# Side chains at the interface of a minibinder and a HicA toxin

The starting design is an 87-residue minibinder that lays its third strand alongside a strand of its target, a HicA family toxin from a type II toxin-antitoxin system.

Target sequence: MVLMTYRRTKQLREFEPILYRNGYRFARCKGSHFIYINRTSHKIITVNKDLNRMVRERLIKEMECAK

Starting design: SKEEAKALARKYKREYAKKLKENPYEELPYRLSAKVMKDGNNYYPIITIEDLSDGTSITYTPPGFDPELYDEEEAEEVEDEEVYYFN

Predicted complex (target, then binder):
Amino acid sequence: MVLMTYRRTKQLREFEPILYRNGYRFARCKGSHFIYINRTSHKIITVNKDLNRMVRERLIKEMECAK
Amino acid sequence: SKEEAKALARKYKREYAKKLKENPYEELPYRLSAKVMKDGNNYYPIITIEDLSDGTSITYTPPGFDPELYDEEEAEEVEDEEVYYFN
Repeated sequence: MVLMTYRRTKQLREFEPILYRNGYRFARCKGSHFIYINRTSHKIITVNKDLNRMVRERLIKEMECAK
Repeated sequence: SKEEAKALARKYKREYAKKLKENPYEELPYRLSAKVMKDGNNYYPIITIEDLSDGTSITYTPPGFDPELYDEEEAEEVEDEEVYYFN
């Protein structure tokens, strides 16, 4: 079995459910960044694999405003 | 037209800049970018807010543009911004 693998950190794994709850779906990796797309809102979130807490809080605010 | 998309991108950038100033909560540096991207014969306004510390960003695409098609290498930046990153 071959896994299309990119390594998710603990920080990203904790953030991913929040992205999914807000309508985002994983699209692809690019370098150290993971790209999530919300096709309903037409928004794209590109997240560093080592997402820090302050950046995470900013993104959550953006998602809550941008449904 | 391309000129119409540029004008919209600038308008949206100004609107987002105003919103960000009204919410001065952020201590982390960010870059607000206005871009246009071609899809077929159409041009679309694109706005990116990028965290300068690690390149994490959110990109806003307009209705009618498929966000799966977004490619930052193809997007043409409208006028110079803060410029420390090429996006």

Binder residues S57, T59 and T61 pair, backbone to backbone, with target residues T46, I44 and H42. On one side, the binder's L28, D51, T56 and I58 meet a target helix carrying V55, R58 and E62. On the other, the binder loop holding P67 and E68 rests against the target's I37 and R39.

All structures and binding outcomes here are computed rather than measured. Each variant carries one edit and is compared with the parent sequence, the best design up to that point.

## The paired strand and its flanks

Q: Is E68L deleterious to binding of the target?

A: No, it is predicted to be neutral. The binder's loop glutamate touches target I37 and R39 and forms a salt bridge with the arginine. Leucine gives up the charge pairing but still lies against both, suggesting that this bridge is dispensable. The edit is not kept.

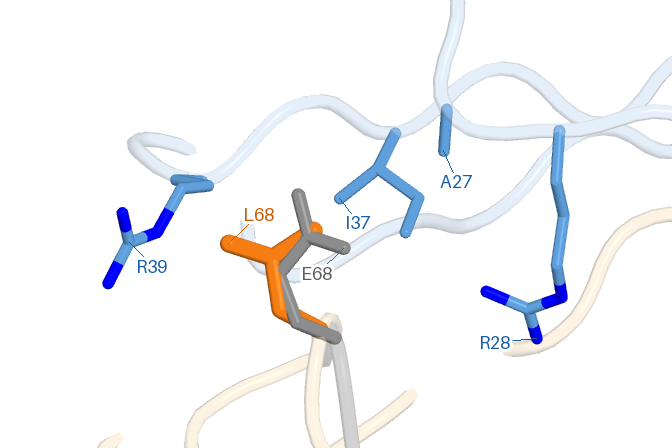
E68L is shown with the old side chain in gray, the new one in orange, and target residues A27, R28, I37 and R39 in blue. Throughout, dashed lines are the polar contacts of just the one model drawn; the text counts only contacts that most of the models share.

Q: Does binding get worse or better with the T61N variant?

A: Worse, the prediction says. In the binder's third strand, threonine pairs with the backbone of target H42 and also hydrogen-bonds to it through its hydroxyl. With asparagine, the binder cannot be placed reliably on the target, so there are no new contacts to interpret. Threonine stays.

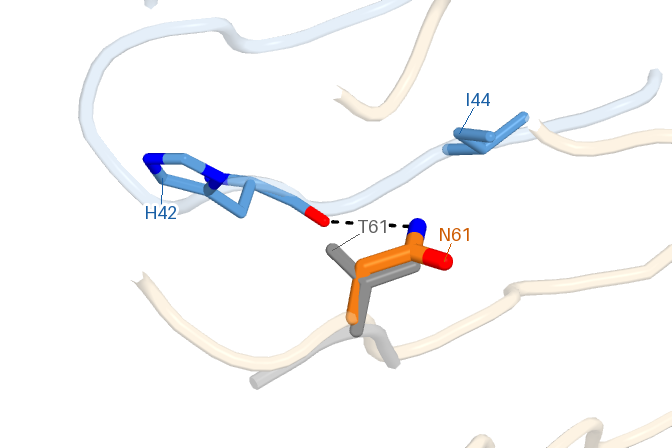
T61N is shown beside target residues H42 and I44.

Q: Does Y25R make this a better binder?

A: No, its computed binding is about the same. This binder loop tyrosine only grazes target K61, and arginine finds no lasting partner, so little is at stake either way. The parent sequence is unchanged.

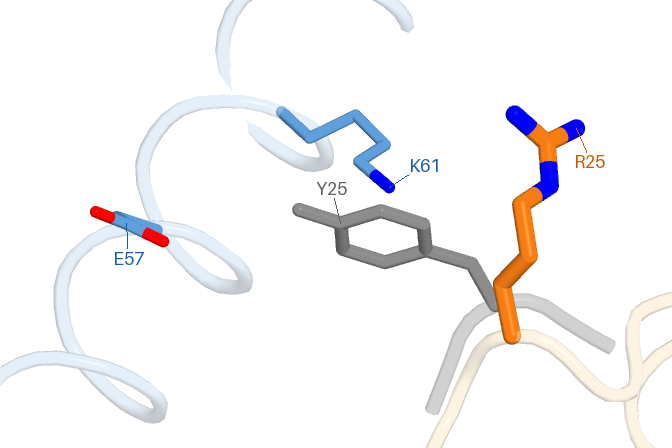
Y25R appears with target residues E57 and K61.

Q: How does the T61K variant stack up against the parent sequence?

A: Behind it in predicted binding. A long, flexible lysine replaces the compact threonine that bonds to target H42, and the resulting complex is too uncertain to read. Lysine may support the binder's strand less well, but no contacts confirm this. The edit is dropped.

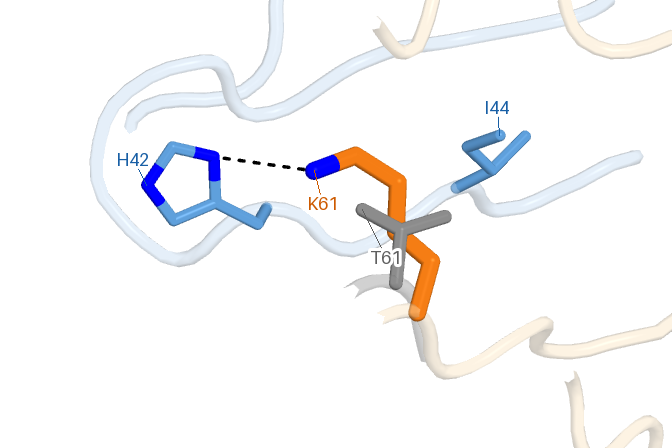
T61K is drawn next to target residues H42 and I44.

Q: Does I58V weaken binding?

A: No, modelled binding looks unaffected. Isoleucine in the binder's third strand sits against target I45 and E62, while valine, one carbon shorter, reaches only I45. Nearby contacts are traded, with binder D51 gaining target V55 and binder L28 losing its packing against target R58. Isoleucine is retained.

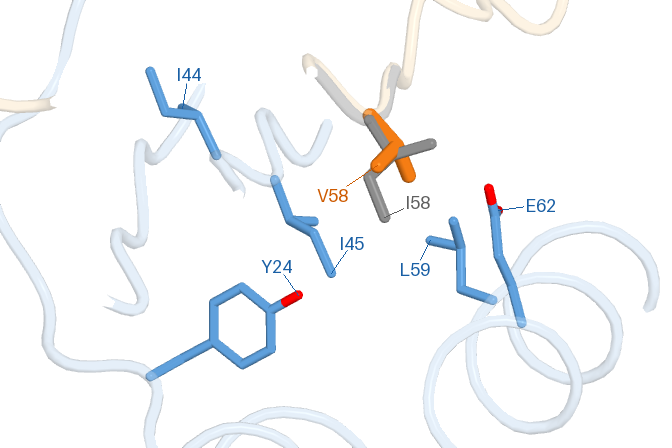
I58V is shown among target residues Y24, I44, I45, L59 and E62.

Q: How would L20D change the binder's engagement with the target?

A: It is expected to leave engagement unchanged. Leucine in the binder's first helix has no consistent target contact, whereas aspartate forms a salt bridge with target R58. That bridge brings no evident benefit, perhaps because the arginine already has acidic partners in binder E26 and D51. The edit is not carried forward.

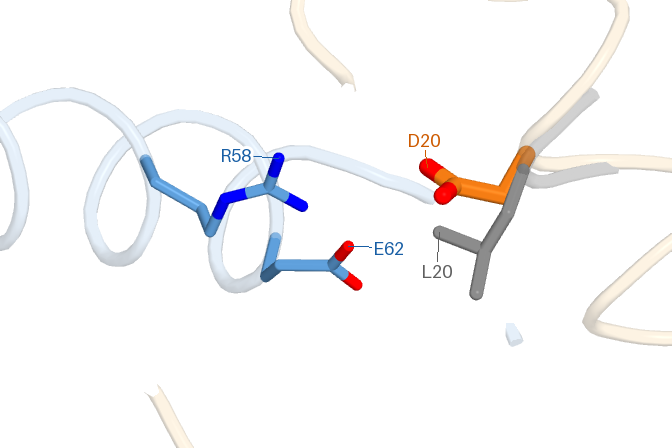
L20D appears with target residues R58 and E62.

Q: Is T61G deleterious to binding?

A: Yes, it is predicted to be deleterious. Glycine preserves the backbone pairing with target H42 but has no hydroxyl for the side-chain bond, and binder Y70 loses its hydrogen bond to target R28. Glycine's flexibility may also loosen the end of the strand. The parent sequence stands.

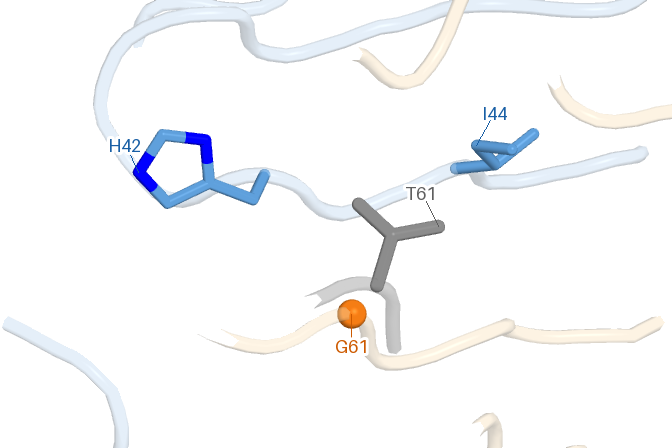
T61G is shown with target residues H42 and I44.

Q: Does binding get worse or better with the T61I variant?

A: Most likely neither, according to the prediction. Isoleucine also lacks the hydroxyl, but it keeps the backbone pairing and adds packing against target H42 and I44. Like threonine, it branches at the beta carbon, a shape that favors strands and may explain why it is tolerated where asparagine, lysine and glycine are not. With no clear gain, threonine remains.

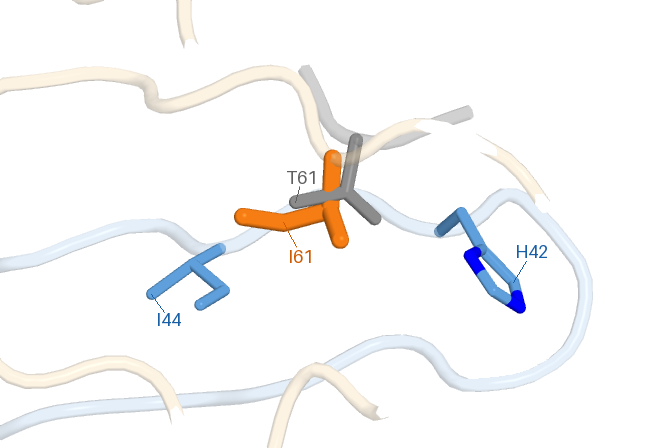
T61I is drawn beside target residues H42 and I44.

## The loops at either end of the strand

Q: Does E68D make this a better binder?

A: No, it is computed to be no different. The shorter aspartate keeps the salt bridge and packing with target R39 but no longer reaches target I37. Together with E68L, this suggests that the binder loop can spare either the charge or some reach. Glutamate stays.

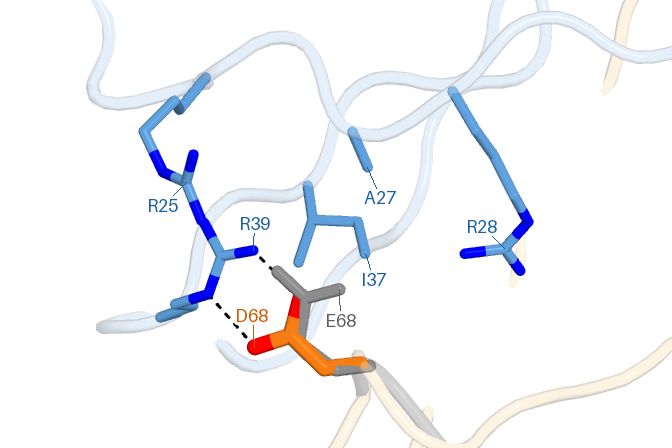
E68D is shown near target residues R25, A27, R28, I37 and R39.

Q: How does the D54L variant compare with the parent sequence?

A: It falls behind in modelled binding. In the loop leading into the binder's third strand, aspartate rests on target N48 while its backbone hydrogen-bonds to target H33 and N48. Leucine loses those bonds and leans on target N52 and V55 instead. Aspartate often suits tight turns, so it may hold the backbone where the bonds can form. The edit is set aside.

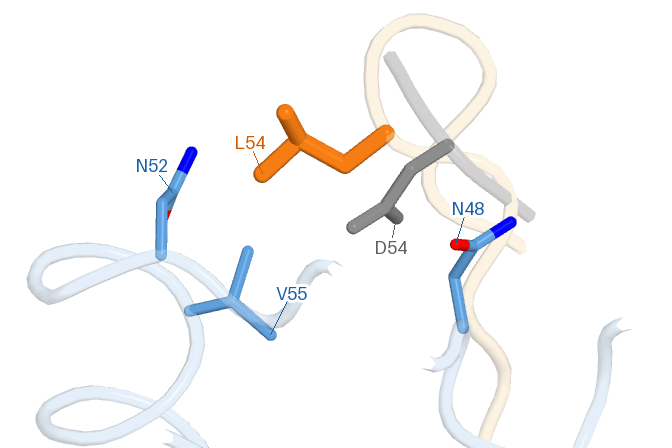
D54L appears with target residues N48, N52 and V55.

## The strand and the face toward the target helix

Q: Does T56S weaken binding?

A: No, it is predicted to strengthen it. Threonine in the binder's third strand touches target V47, V55 and L59 and hydrogen-bonds to the backbone of target N48. Serine keeps the bond and sheds the packing, while binder D51 comes into contact with target V55. Removing a methyl group may let the surfaces settle together more comfortably. T56S joins the parent sequence.

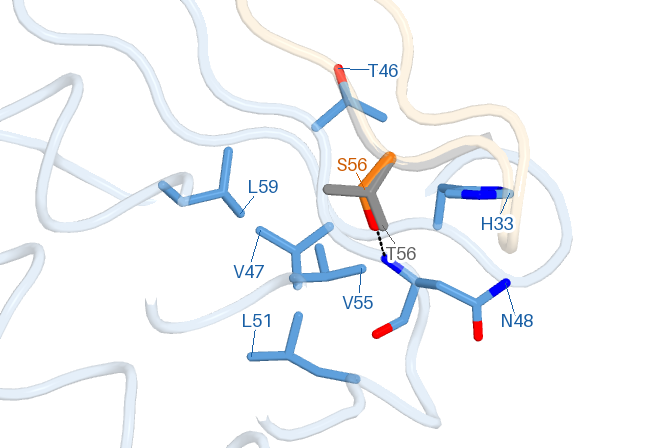
T56S is shown among target residues including V47, N48, V55 and L59.

Q: How would T61N change engagement now that the binder carries S56?

A: It weakens computed engagement. This time the complex is interpretable: asparagine keeps both kinds of hydrogen bond to target H42 and also lies against it, although binder T59 loses its packing on target I44. The contacts explain little, but the result fits the idea that beta branching matters more here than side-chain bonding. The edit is again dropped.

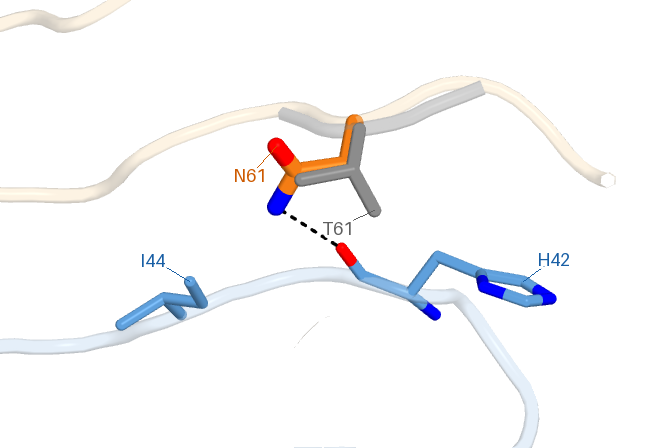
T61N is drawn with target residues H42 and I44.

Q: Is Y16K deleterious to binding of the target?

A: No, it is predicted to be advantageous. Tyrosine in the binder's first helix has no stable hold on the target. Lysine forms a salt bridge with target E62 and a hydrogen bond to the backbone of target K67, and binder I49 and Y60 gain contacts in the same area. A long, positive side chain seems well matched to this acid and the nearby chain end. Y16K is carried forward with T56S.

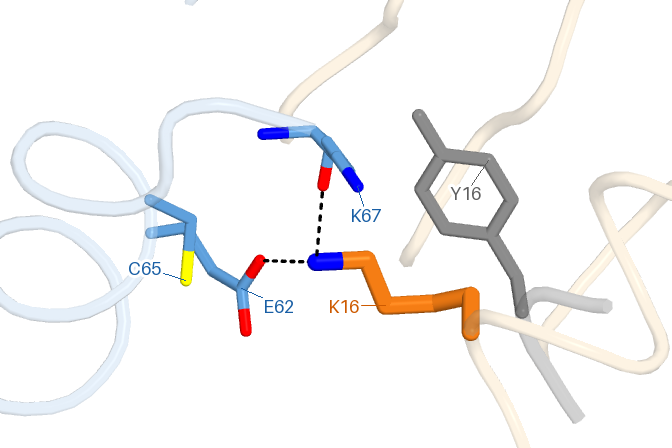
Y16K appears beside target residues E62, C65 and K67.

Q: Does binding get worse or better with the E27G variant?

A: Most likely neither, as modelled. The binder's loop glutamate lies against target M54, while glycine only brushes target M54 and R58. The side chain appears to contribute little, and the parent sequence is left as it is.

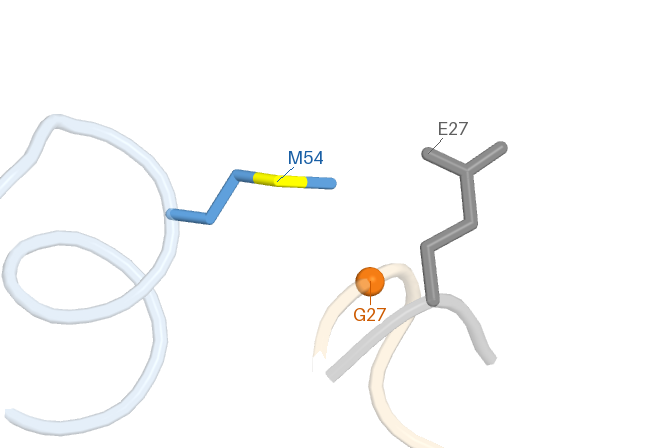
E27G is shown with target residue M54.

Q: Does D51M make this a better binder?

A: Yes, it is expected to. Aspartate in the binder's second strand touches target V55 and forms a salt bridge with target R58. Methionine packs against both, though the bridge disappears, as does a backbone hydrogen bond from binder L28 to that arginine. A flexible, nonpolar side chain may better suit the valine and the hydrocarbon stem of the arginine. D51M enters the parent sequence.

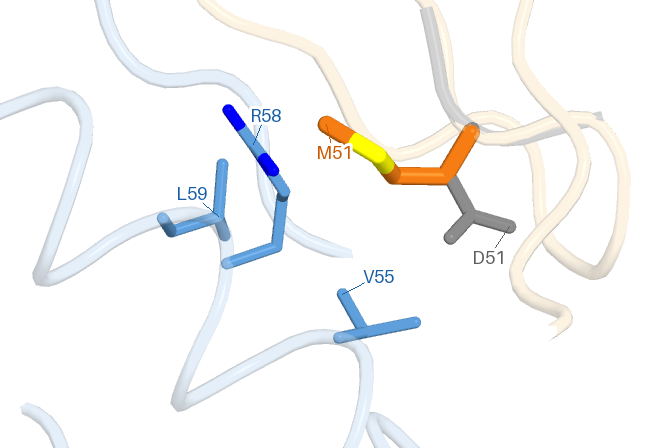
D51M is drawn beside target residues V55, R58 and L59.

Q: How does the S56V variant stack up against the parent sequence?

A: Far behind it in predicted binding. Valine gains contact with target V47, L51, V55 and L59 but cannot make serine's hydrogen bond to the backbone of target N48. Binder D54 also loses its bond to target H33 and its packing on target N48. Valine resembles threonine without the hydroxyl, so the series suggests that this position rewards the polar bond and disfavors extra bulk. Serine stays.

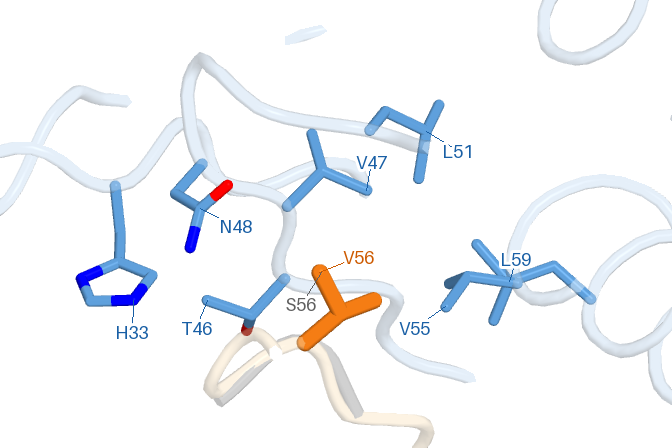
S56V is shown among target residues including H33, V47, N48, L51, V55 and L59.

## The interface as a whole

The best design combines Y16K, D51M and T56S. Its predicted binding is far better than that of the starting design, and its interface is modelled with confidence.

Final sequence: SKEEAKALARKYKREKAKKLKENPYEELPYRLSAKVMKDGNNYYPIITIEMLSDGSSITYTPPGFDPELYDEEEAEEVEDEEVYYFN

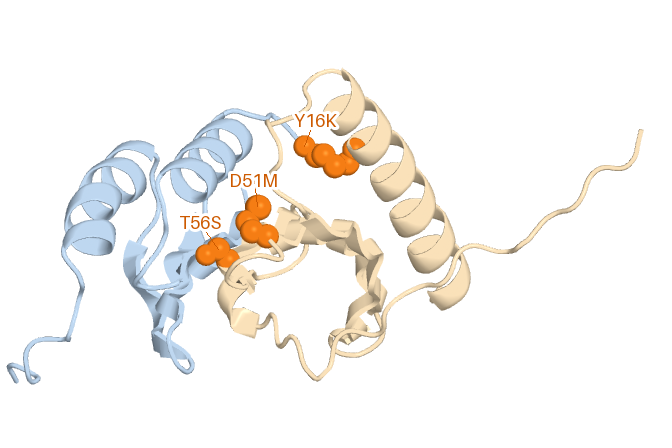
The whole final complex shows the target in pale blue and the binder in pale orange, with the side chains changed by Y16K, D51M and T56S as orange spheres.

The predictions favor a binder whose S57, T59 and T61 pair with the target strand, supported at both ends. Binder position 56 does best with a small hydroxyl side chain bonded to the backbone of target N48, with aspartate retained at binder position 54. At binder position 61, a beta-branched threonine or isoleucine is preferred. Facing the target helix, the favored choices are a nonpolar methionine at binder position 51, against target V55 and R58, and a positive lysine at binder position 16, toward target E62.

Binder positions 20, 25, 27, 58 and 68 tolerate the edits tried. The predictions argue against asparagine, lysine or glycine at binder position 61, leucine at 54 and, above all, valine at 56. Near target N48, added hydrophobic contact appears to be a poor trade for hydrogen bonds.